# Mutating a minibinder against an Activator of Hsp90 ATPase homologue domain

The target was the Activator of Hsp90 ATPase homologue 1/2-like C-terminal domain-containing protein.

Target sequence: MHELTEEALVAASVDVAWREFTVAGRLSEWFWPPRFETTAVVELRELGRWEVRSVPVDMAVEGTVLTFEAPRALRLGWRWAGEEHTTDVEIELQSAADAATRVIVRHSGFATAEERDNHVDGWSSCLQRLVDRHGGAPGEHL

Starting binder sequence: LLEEMVKKMRRESLLSPESLEFVIEQVREIMEGIPKKGIKWAIKELKDMVDFFGMNPQPPFQNMKNLLKELEEELKEEDKQ

Backbone model:
Amino acid sequence: MHELTEEALVAASVDVAWREFTVAGRLSEWFWPPRFETTAVVELRELGRWEVRSVPVDMAVEGTVLTFEAPRALRLGWRWAGEEHTTDVEIELQSAADAATRVIVRHSGFATAEERDNHVDGWSSCLQRLVDRHGGAPGEHL
Amino acid sequence: LLEEMVKKMRRESLLSPESLEFVIEQVREIMEGIPKKGIKWAIKELKDMVDFFGMNPQPPFQNMKNLLKELEEELKEEDKQ
């Protein structure tokens, strides 16, 4: 099976970054492009829902919390609505210098390299929105 | 460039009419914003859409990907001058 790893350095503490992934009201603001009017559900418990949905374009991730270790690790079963195939997402948060957080996303279980490669682009853009939300990469101006 | 892409999207889309018109409206808003906000801004906005749809491809994905390539080529020509 195919897999990816994408990383970003976010100018926010581990606790703030953790809430970006686990508080529905925060997750919905950045995970997908804002123009798609995203809503989210997060039930942070074993087998809880972790979902992101855009009604305007009729797309959703219907995820399941597999494990978590607040504030540093979250593992999800990941399924696109309308599909049966489930993949595995691990999000790891590592404290970095100057109150920054290294965000590491590992996504595995893709059926094809093309599916994996498309998700590389998706995660890269997604994580860039999180970086920008917190003032951009260290040393950049908005 | 935009109107030809919109015609293709309407012919080729499997999205519901409401979702398709929503996507067309977003692309139109981006393209109409170029005079004020610049081509680099438009490339960023359209890339966000392309990368989103690429994760779960729908028929508009290729149309938007083609538009993104056209804008990137225009940026390259502007940089030469």
């Amino acid at each position: 099976m195919h897999e990816l790893t994408e990383e970003a350095l976010v100018a926010a503490s581990v606790d703030v970054a953790w809430r970006e992934f686990t508080v529905a009201g925060r997750l919905s603001e950045w995970f997908w492009p804002p123009r798609f009017e995203t809503t989210a559900v997060v039930e942070l418990r074993e087998l809880g829902r972790w979902e992101v949905r855009s009604v305007p374009v009729d797309m959703a991730v219907e995820g399941t919390v597999l494990t978590f270790e607040a504030p540093r690790a979250l593992r999800l079963g990941w399924r696109w609505a309308g599909e049966e195939h489930t993949t595995d997402v691990e999000i790891e948060l590592q404290s970095a210098a100057d109150a920054a957080t290294r965000v590491i996303v590992r996504h595995s279980g893709f059926a094809t390299a093309e599916e994996r490669d498309n998700h590389v682009d998706g995660w890269s853009s997604c994580l860039q929105r999180l970086v920008d939300r917190h003032g951009g990469a260290p040393g950049e101006h908005l | 460039l935009l109107e030809e892409m919109v015609k293709k999207m309407r012919r080729e889309s499997l999205l519901s009419p409401e979702s398709l018109e929503f996507v067309i409206e977003q692309v139109r808003e981006i393209m109409e914003g170029i005079p004020k906000k610049g081509i680099k801004w438009a490339i960023k906005e359209l890339k966000d859409m392309v990368d989103f749809f690429g994760m779960n491809p729908q028929p508009p994905f290729q149309n938007m990907k083609n538009l993104l390539k056209e804008l990137e080529e225009e940026l390259k020509e502007e940089d030469k001058q």

All structures and binding effects described here were computed, not measured.

## Pro17Glu and Gln26Asn

The starting binder served as the first reference. In its helix 2, Pro17 had no lasting target contact, while Gln26 lay against target Arg35 and hydrogen-bonded to it. With Pro17Glu and Gln26Asn, predicted binding was essentially unchanged. Glu17 stayed free and Asn26 kept both interactions, so a shorter amide apparently sufficed.

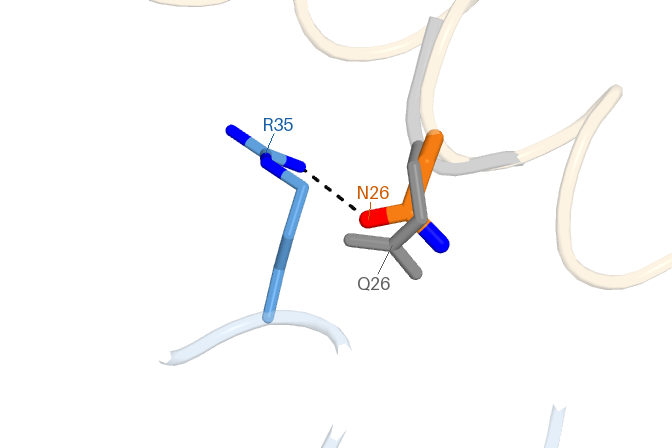
Gln26Asn beside target Arg35, with the old side chain gray, the new one orange and target residues blue. Throughout, dashed lines are the polar contacts of just the one model drawn; the discussion ignores those that don't recur across predictions.

## Ile30Trp and Phe52Leu

Binder Ile30, in helix 2, touched target Arg35, and Phe52, in helix 3, sat among target Trp32, Pro33, Phe36, Val57 and Met59. The mutant was a poorer predicted binder. Trp30 still met Arg35, but Leu52 no longer reached Pro33 or Val57, and binder Gln26 and Asp51 lost their hydrogen bonds. Leucine may have underfilled the hydrophobic patch, or tryptophan may have displaced its neighbors.

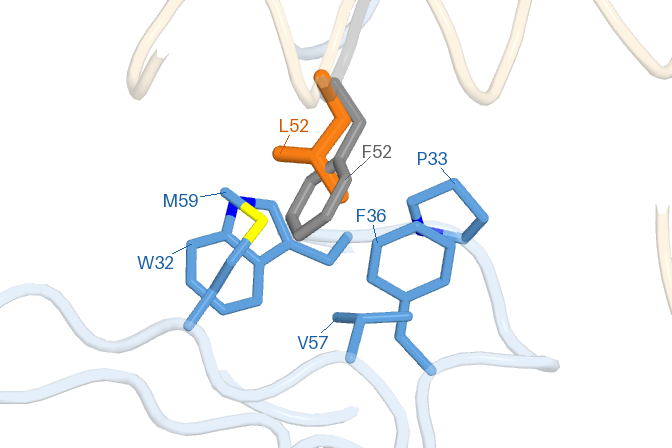
Phe52Leu among target Trp32, Pro33, Phe36, Val57 and Met59.

## Phe22Glu and Gln26Asp

Two acids entered helix 2, where Phe22 had covered target Phe36, Pro56 and Val57, and Gln26 had bonded to target Arg35. Computed binding went down. Asp26 formed a salt bridge with Arg35, but Glu22 retained only Pro56. The new charge pair probably could not repay the lost nonpolar contact.

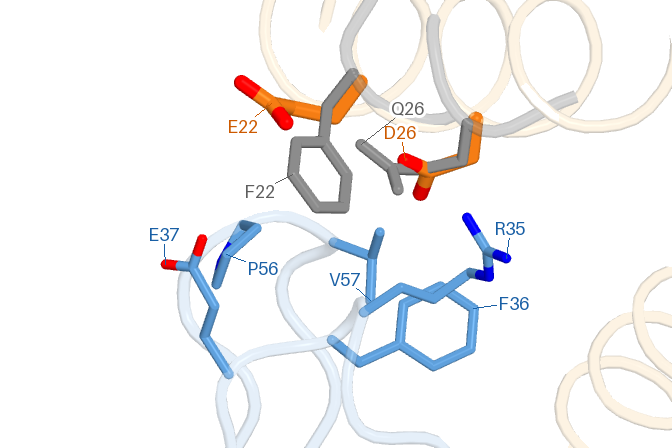
Phe22Glu and Gln26Asp near target Arg35, Phe36, Pro56 and Val57.

## Phe22Tyr and Asn56Asp

This mutant added a hydroxyl to the same Phe22 ring and put a charge at binder loop residue Asn56, which rested on target Met59 and Trp80. Predicted binding stayed about level. Tyr22 traded contact with target Phe36 for a hydrogen bond to the target's Arg35 backbone. Asp56 kept both partners but sat near the like charge of target Glu83. Gains and losses may have canceled.

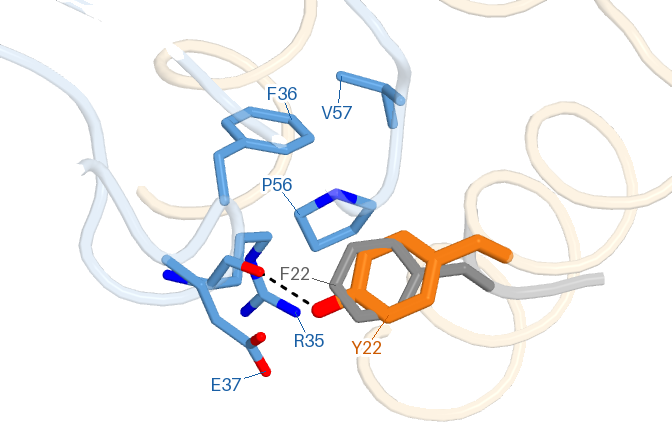
Phe22Tyr with target Arg35, Phe36, Pro56 and Val57.

## Asp48Gly and Asp51Ile

In helix 3, Asp48 touched target Pro33 and paired with target Arg129, while Asp51 hydrogen-bonded to target Ser125, close to the target's acidic Asp121. Replacing both was computed to be roughly neutral. Gly48 only grazed Pro33, which binder Phe52 also let go, and Ile51 leaned on Asp121 and Ser125. Relief of charge repulsion perhaps offset the missing polar bonds.

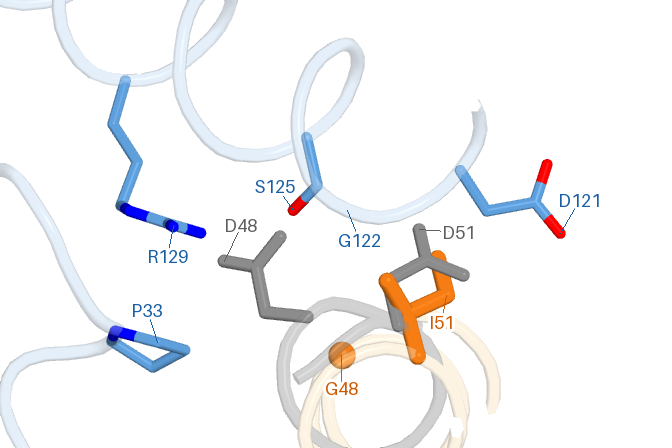
Asp48Gly and Asp51Ile facing target Pro33, Asp121, Ser125 and Arg129.

## Glu45Leu and Lys47Arg

Also in helix 3, Glu45 formed a salt bridge with target Arg35, and Lys47 brushed target Ser125. The two mutations left computed binding about where it was. Leu45 hardly reached Arg35 and Arg47 found no stable partner, suggesting that this salt bridge contributed little overall.

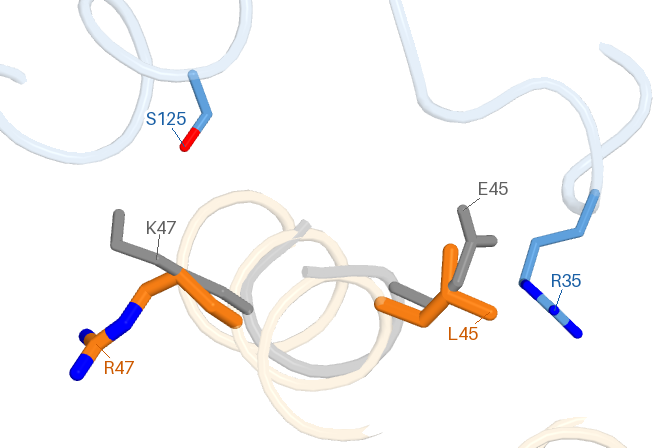
Glu45Leu and Lys47Arg with target Arg35 and Ser125.

## Lys47Asn and Phe52Arg

Here the binder's peripheral Lys47 changed together with Phe52, the ring seated in the hydrophobic patch around target Trp32 and Phe36. Predicted binding was much weaker. The complex could not be modelled reliably, so the new contacts were unknown. The cost of burying a charge among nonpolar groups was a plausible cause.

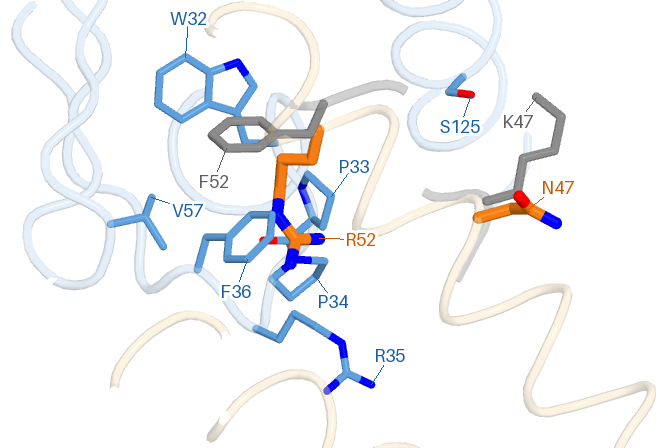
Phe52Arg and Lys47Asn laid onto the reference pose, near target Trp32, Phe36, Val57 and Ser125.

## Met49Lys and Phe52Gly

Binder Met49 lay against target Arg35 and Phe36, one helical turn from Phe52 and its hydrophobic patch. Mutating both was computed to be strongly unfavorable, and no dependable binding arrangement emerged. Glycine removed the ring and can destabilize a helix, while lysine would bring a positive charge toward Arg35. Either could have been responsible.

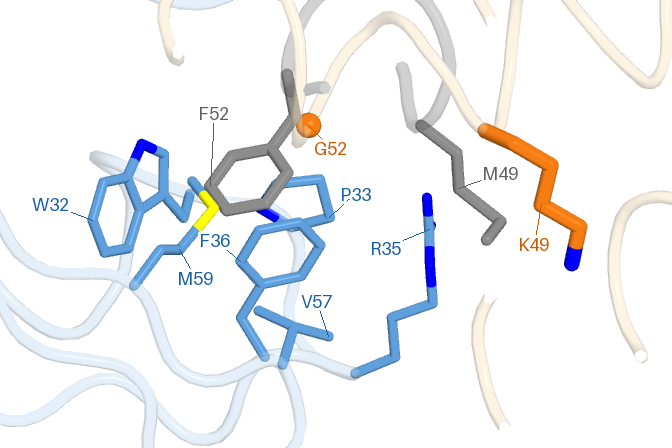
Phe52Gly and Met49Lys with target Trp32, Arg35, Phe36 and Met59.

## Gln26Glu and Asp51Tyr

These mutations replaced the binder's hydrogen-bond partners for target Arg35 and Ser125, respectively. The mutant was about as good a predicted binder as the reference. Glu26 made a salt bridge with Arg35 and Tyr51 lay over target Asp121 and Ser125, while binder Asp48 lost its bridge to target Arg129. One ion pair may simply have compensated for another.

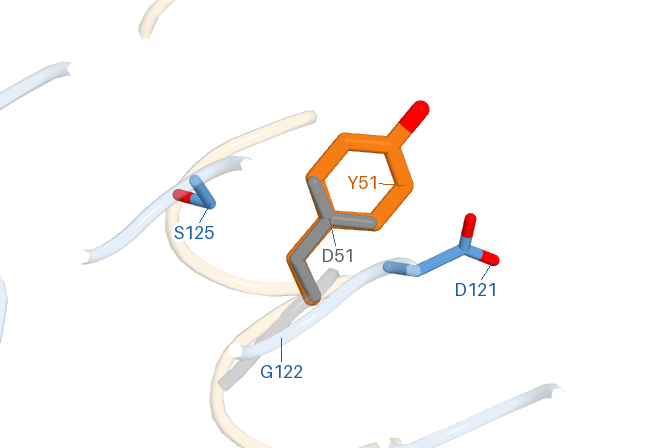
Asp51Tyr beside target Asp121, Gly122 and Ser125.

## Ile30Glu and Gly54Asn

Binder Ile30 contacted target Arg35, and Gly54, late in helix 3, hydrogen-bonded through its backbone to target Asn118. Computed binding went down sharply. With no trustworthy placement of the mutant, contacts could not explain why. Position 54 may have lacked room for a side chain, or position 30 may have needed a nonpolar one.

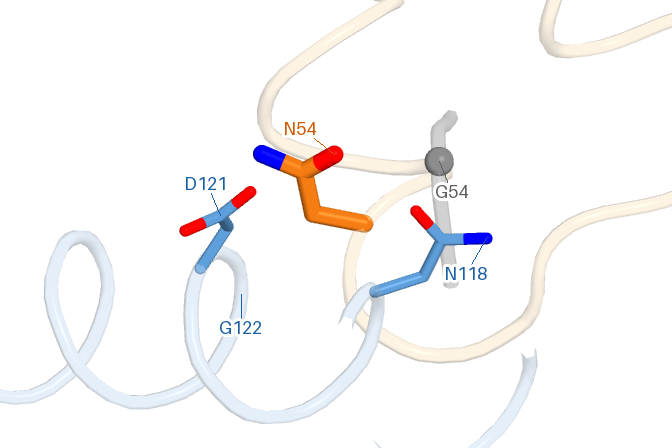
Gly54Asn near target Asn118, Asp121 and Gly122.

## Gln26Lys and Glu45Arg

Binder Gln26 and Glu45 both engaged target Arg35, by a hydrogen bond and a salt bridge. Making both basic gave a far poorer predicted binder, whose position on the target was uncertain. Since both sites had tolerated other mutations, repulsion from Arg35 was a reasonable explanation.

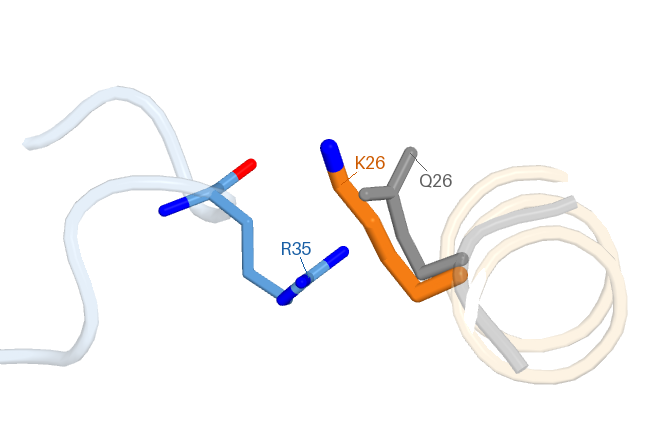
Gln26Lys laid onto the reference pose beside target Arg35.

## Asp51Gln and Met55Asn

Binder Asp51 bonded to target Ser125, and Met55, at the end of helix 3, nestled against target Trp80, His119 and Gly122. Predicted binding was reduced in this mutant. Gln51 preserved the hydrogen bond, but Asn55 touched only target Asn118 and His119, and binder Asn56 also came off Trp80. Position 51 had been permissive, so losing methionine's long nonpolar chain was the likelier cause.

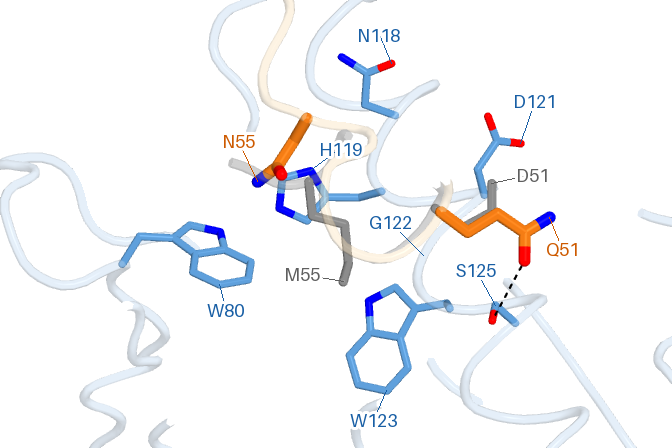
Met55Asn and Asp51Gln with target Trp80, Asn118, His119 and Ser125.

## Glu45Tyr and Met49Tyr

Tyrosines replaced binder Glu45, the charge partner of target Arg35, and Met49, which touched target Arg35 and Phe36. The pair was computed to be unfavorable. Both rings met Arg35, and Tyr49 hydrogen-bonded to it while keeping Phe36. However, binder Phe22 lost Phe36 and binder Ile30 lost Arg35, as though the added bulk had crowded out helix 2.

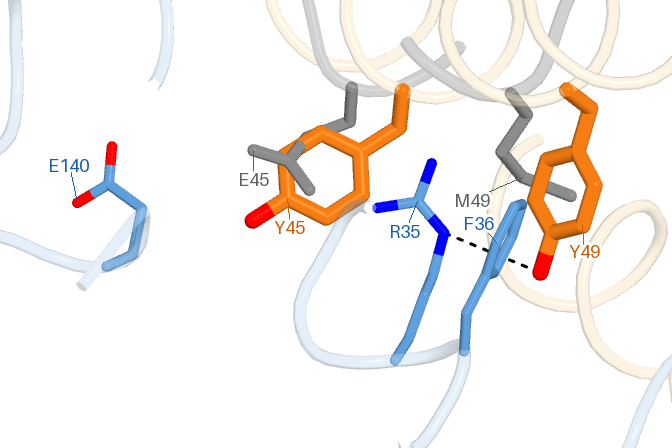
Met49Tyr and Glu45Tyr around target Arg35 and Phe36.

## Asp48Phe and Asp51Asn

This mutant removed the helix 3 acids that had bonded to target Arg129 and Ser125. Predicted binding was effectively unchanged. Phe48 spread across target Ser125, Gln128 and Arg129, Asn51 kept the Ser125 hydrogen bond, and binder Lys44 gained a salt bridge with target Asp132. This stretch of target helix seemed to accept quite different chemistries.

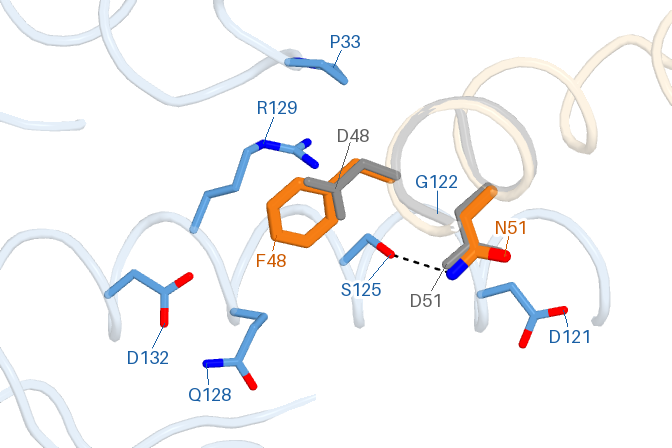
Asp48Phe and Asp51Asn along target Asp121, Ser125, Gln128 and Arg129.

## Glu45Val and Asn56Ser

In the reference, still the starting design, Glu45 paired with target Arg35 and Asn56 rested on target Met59 and Trp80. With both residues shortened, predicted binding was much stronger, and this mutant became the reference. Val45 only skimmed Arg35, Ser56 kept both contacts, and binder Pro57 newly settled against target Trp80 and Glu83. The loop may have seated more closely, although neither mutation was tested alone.

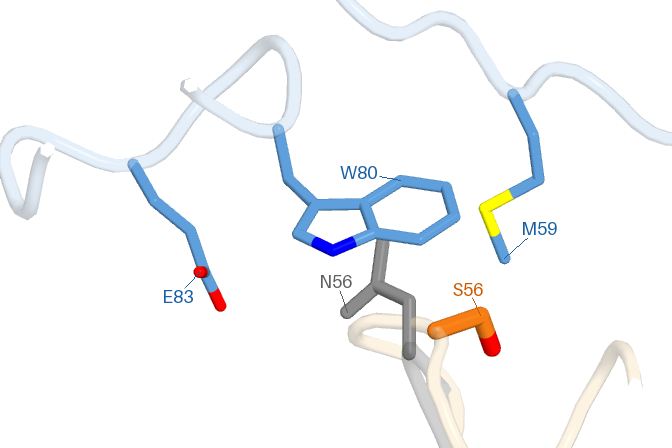
Asn56Ser with target Met59, Trp80 and Glu83.

## Ile30Tyr and Gln58Val

In the new reference, Ile30 touched target Arg35 and loop residue Gln58 just reached target Met59. Mutating them greatly reduced predicted binding. Val58 made fuller contact with Met59, but Tyr30 had no lasting partner. Salt bridges from binder Glu29 to Arg35 and from binder Asp48 to target Arg129 disappeared, and binder Ser19 moved its hydrogen bond from the backbone of target Pro56 to that of Val57. Such scattered changes suggested that the whole binder had shifted.

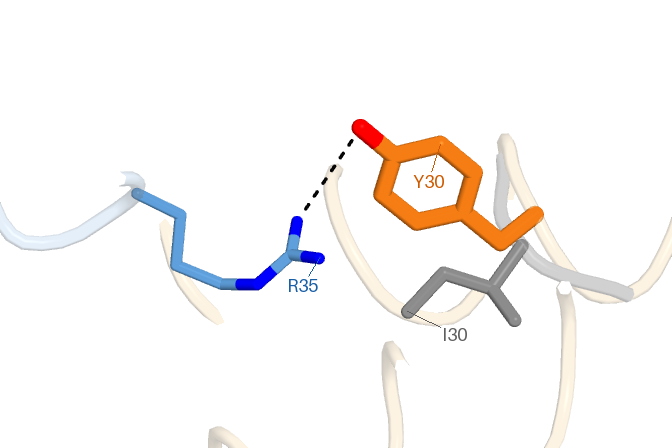
Ile30Tyr near target Arg35, with the reference binder laid onto the mutant's pose.

## Leu1Met and Val45Glu

Binder Leu1 had no persistent target contact, and Val45, here returned to glutamate, scarcely met target Arg35. The result was a much poorer predicted binder. Glu45 restored the salt bridge and binder Gly54 regained its hydrogen bond to target Asn118, but target Trp80 lost both a backbone hydrogen bond with binder Met55 and contact with binder Pro57. Position 45 was the likelier cause, perhaps because valine, alongside Ser56, allowed a closer fit at Trp80.

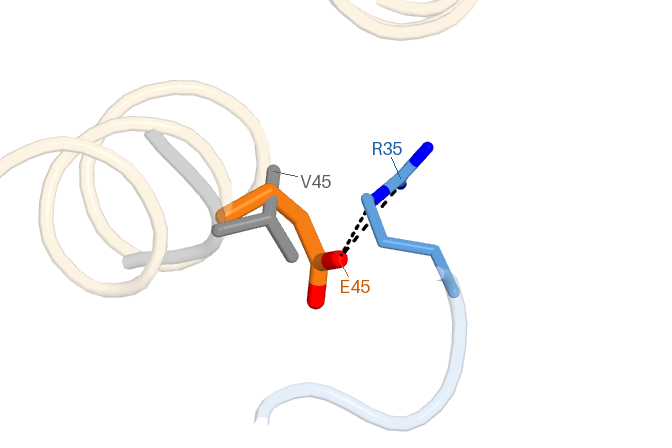
Val45Glu beside target Arg35.

## Ser56Asp and Asp79Glu

Binder Ser56 lay on target Met59 and Trp80, whereas Asp79, in helix 4, had no regular partner on the target. Computed binding went up substantially, making this mutant the reference. Asp56 kept the same contacts and Glu79 remained free. Binder Met55 gained target Trp123, binder Pro57 gained target Glu115, and binder Gln58 hydrogen-bonded to the backbone of target Ala81, while binder Asp48 left target Pro33 and Arg129.

Aspartate may have reshaped the loop to its neighbors' advantage. It had brought no net gain alongside Phe22Tyr with Glu45 present, so any benefit probably depended on the surrounding sequence.

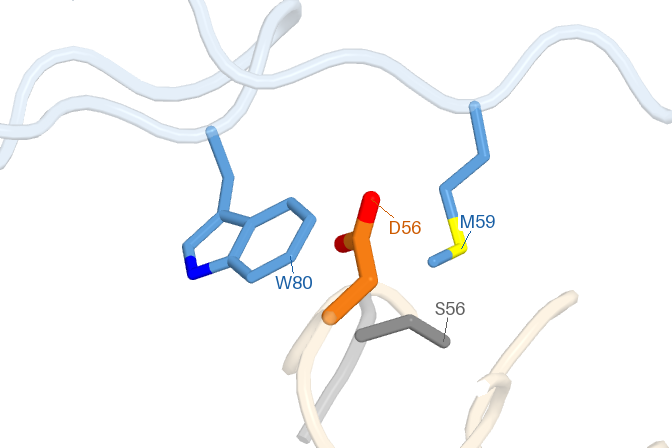
Ser56Asp against target Met59 and Trp80.

## The design carrying Glu45Val, Asn56Asp and Asp79Glu

That last mutant was the best overall, with a confidently modelled interface and far stronger predicted binding than the start.

Final binder sequence: LLEEMVKKMRRESLLSPESLEFVIEQVREIMEGIPKKGIKWAIKVLKDMVDFFGMDPQPPFQNMKNLLKELEEELKEEEKQ

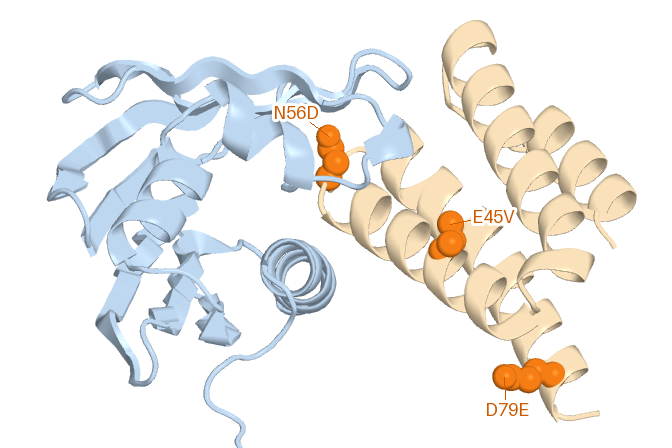
The final complex, with the target pale blue, the binder pale orange and the side chains of Glu45Val, Asn56Asp and Asp79Glu as orange spheres.

## What the predictions favored

The predictions favored aromatic side chains over the target's hydrophobic patch of Trp32, Phe36, Val57 and Met59. Binder Phe22, Phe52 and Phe53 covered it, helped by Met49. Tyrosine was tolerated at 22, but mutants with glutamate there, or with leucine, arginine or glycine at 52, were poorer predicted binders. Because mutations always came in pairs, these single-position preferences remained inferences.

Around target Trp80, the preferred arrangement was a long nonpolar residue at binder position 55, a short polar one at 56, and close contact from Pro57 and Gln58. Both large predicted gains coincided with new contacts in this region.

Target Arg35 was best served by an amide or acid at binder position 26, isoleucine at 30 and valine at 45, with no need for a salt bridge from that last site. Binder positions 48 and 51 accepted varied side chains. The choices to avoid were added positive charges or bulky rings around Arg35, loss of nonpolar contact at binder positions 22, 52 and 55, and possibly a side chain in place of Gly54.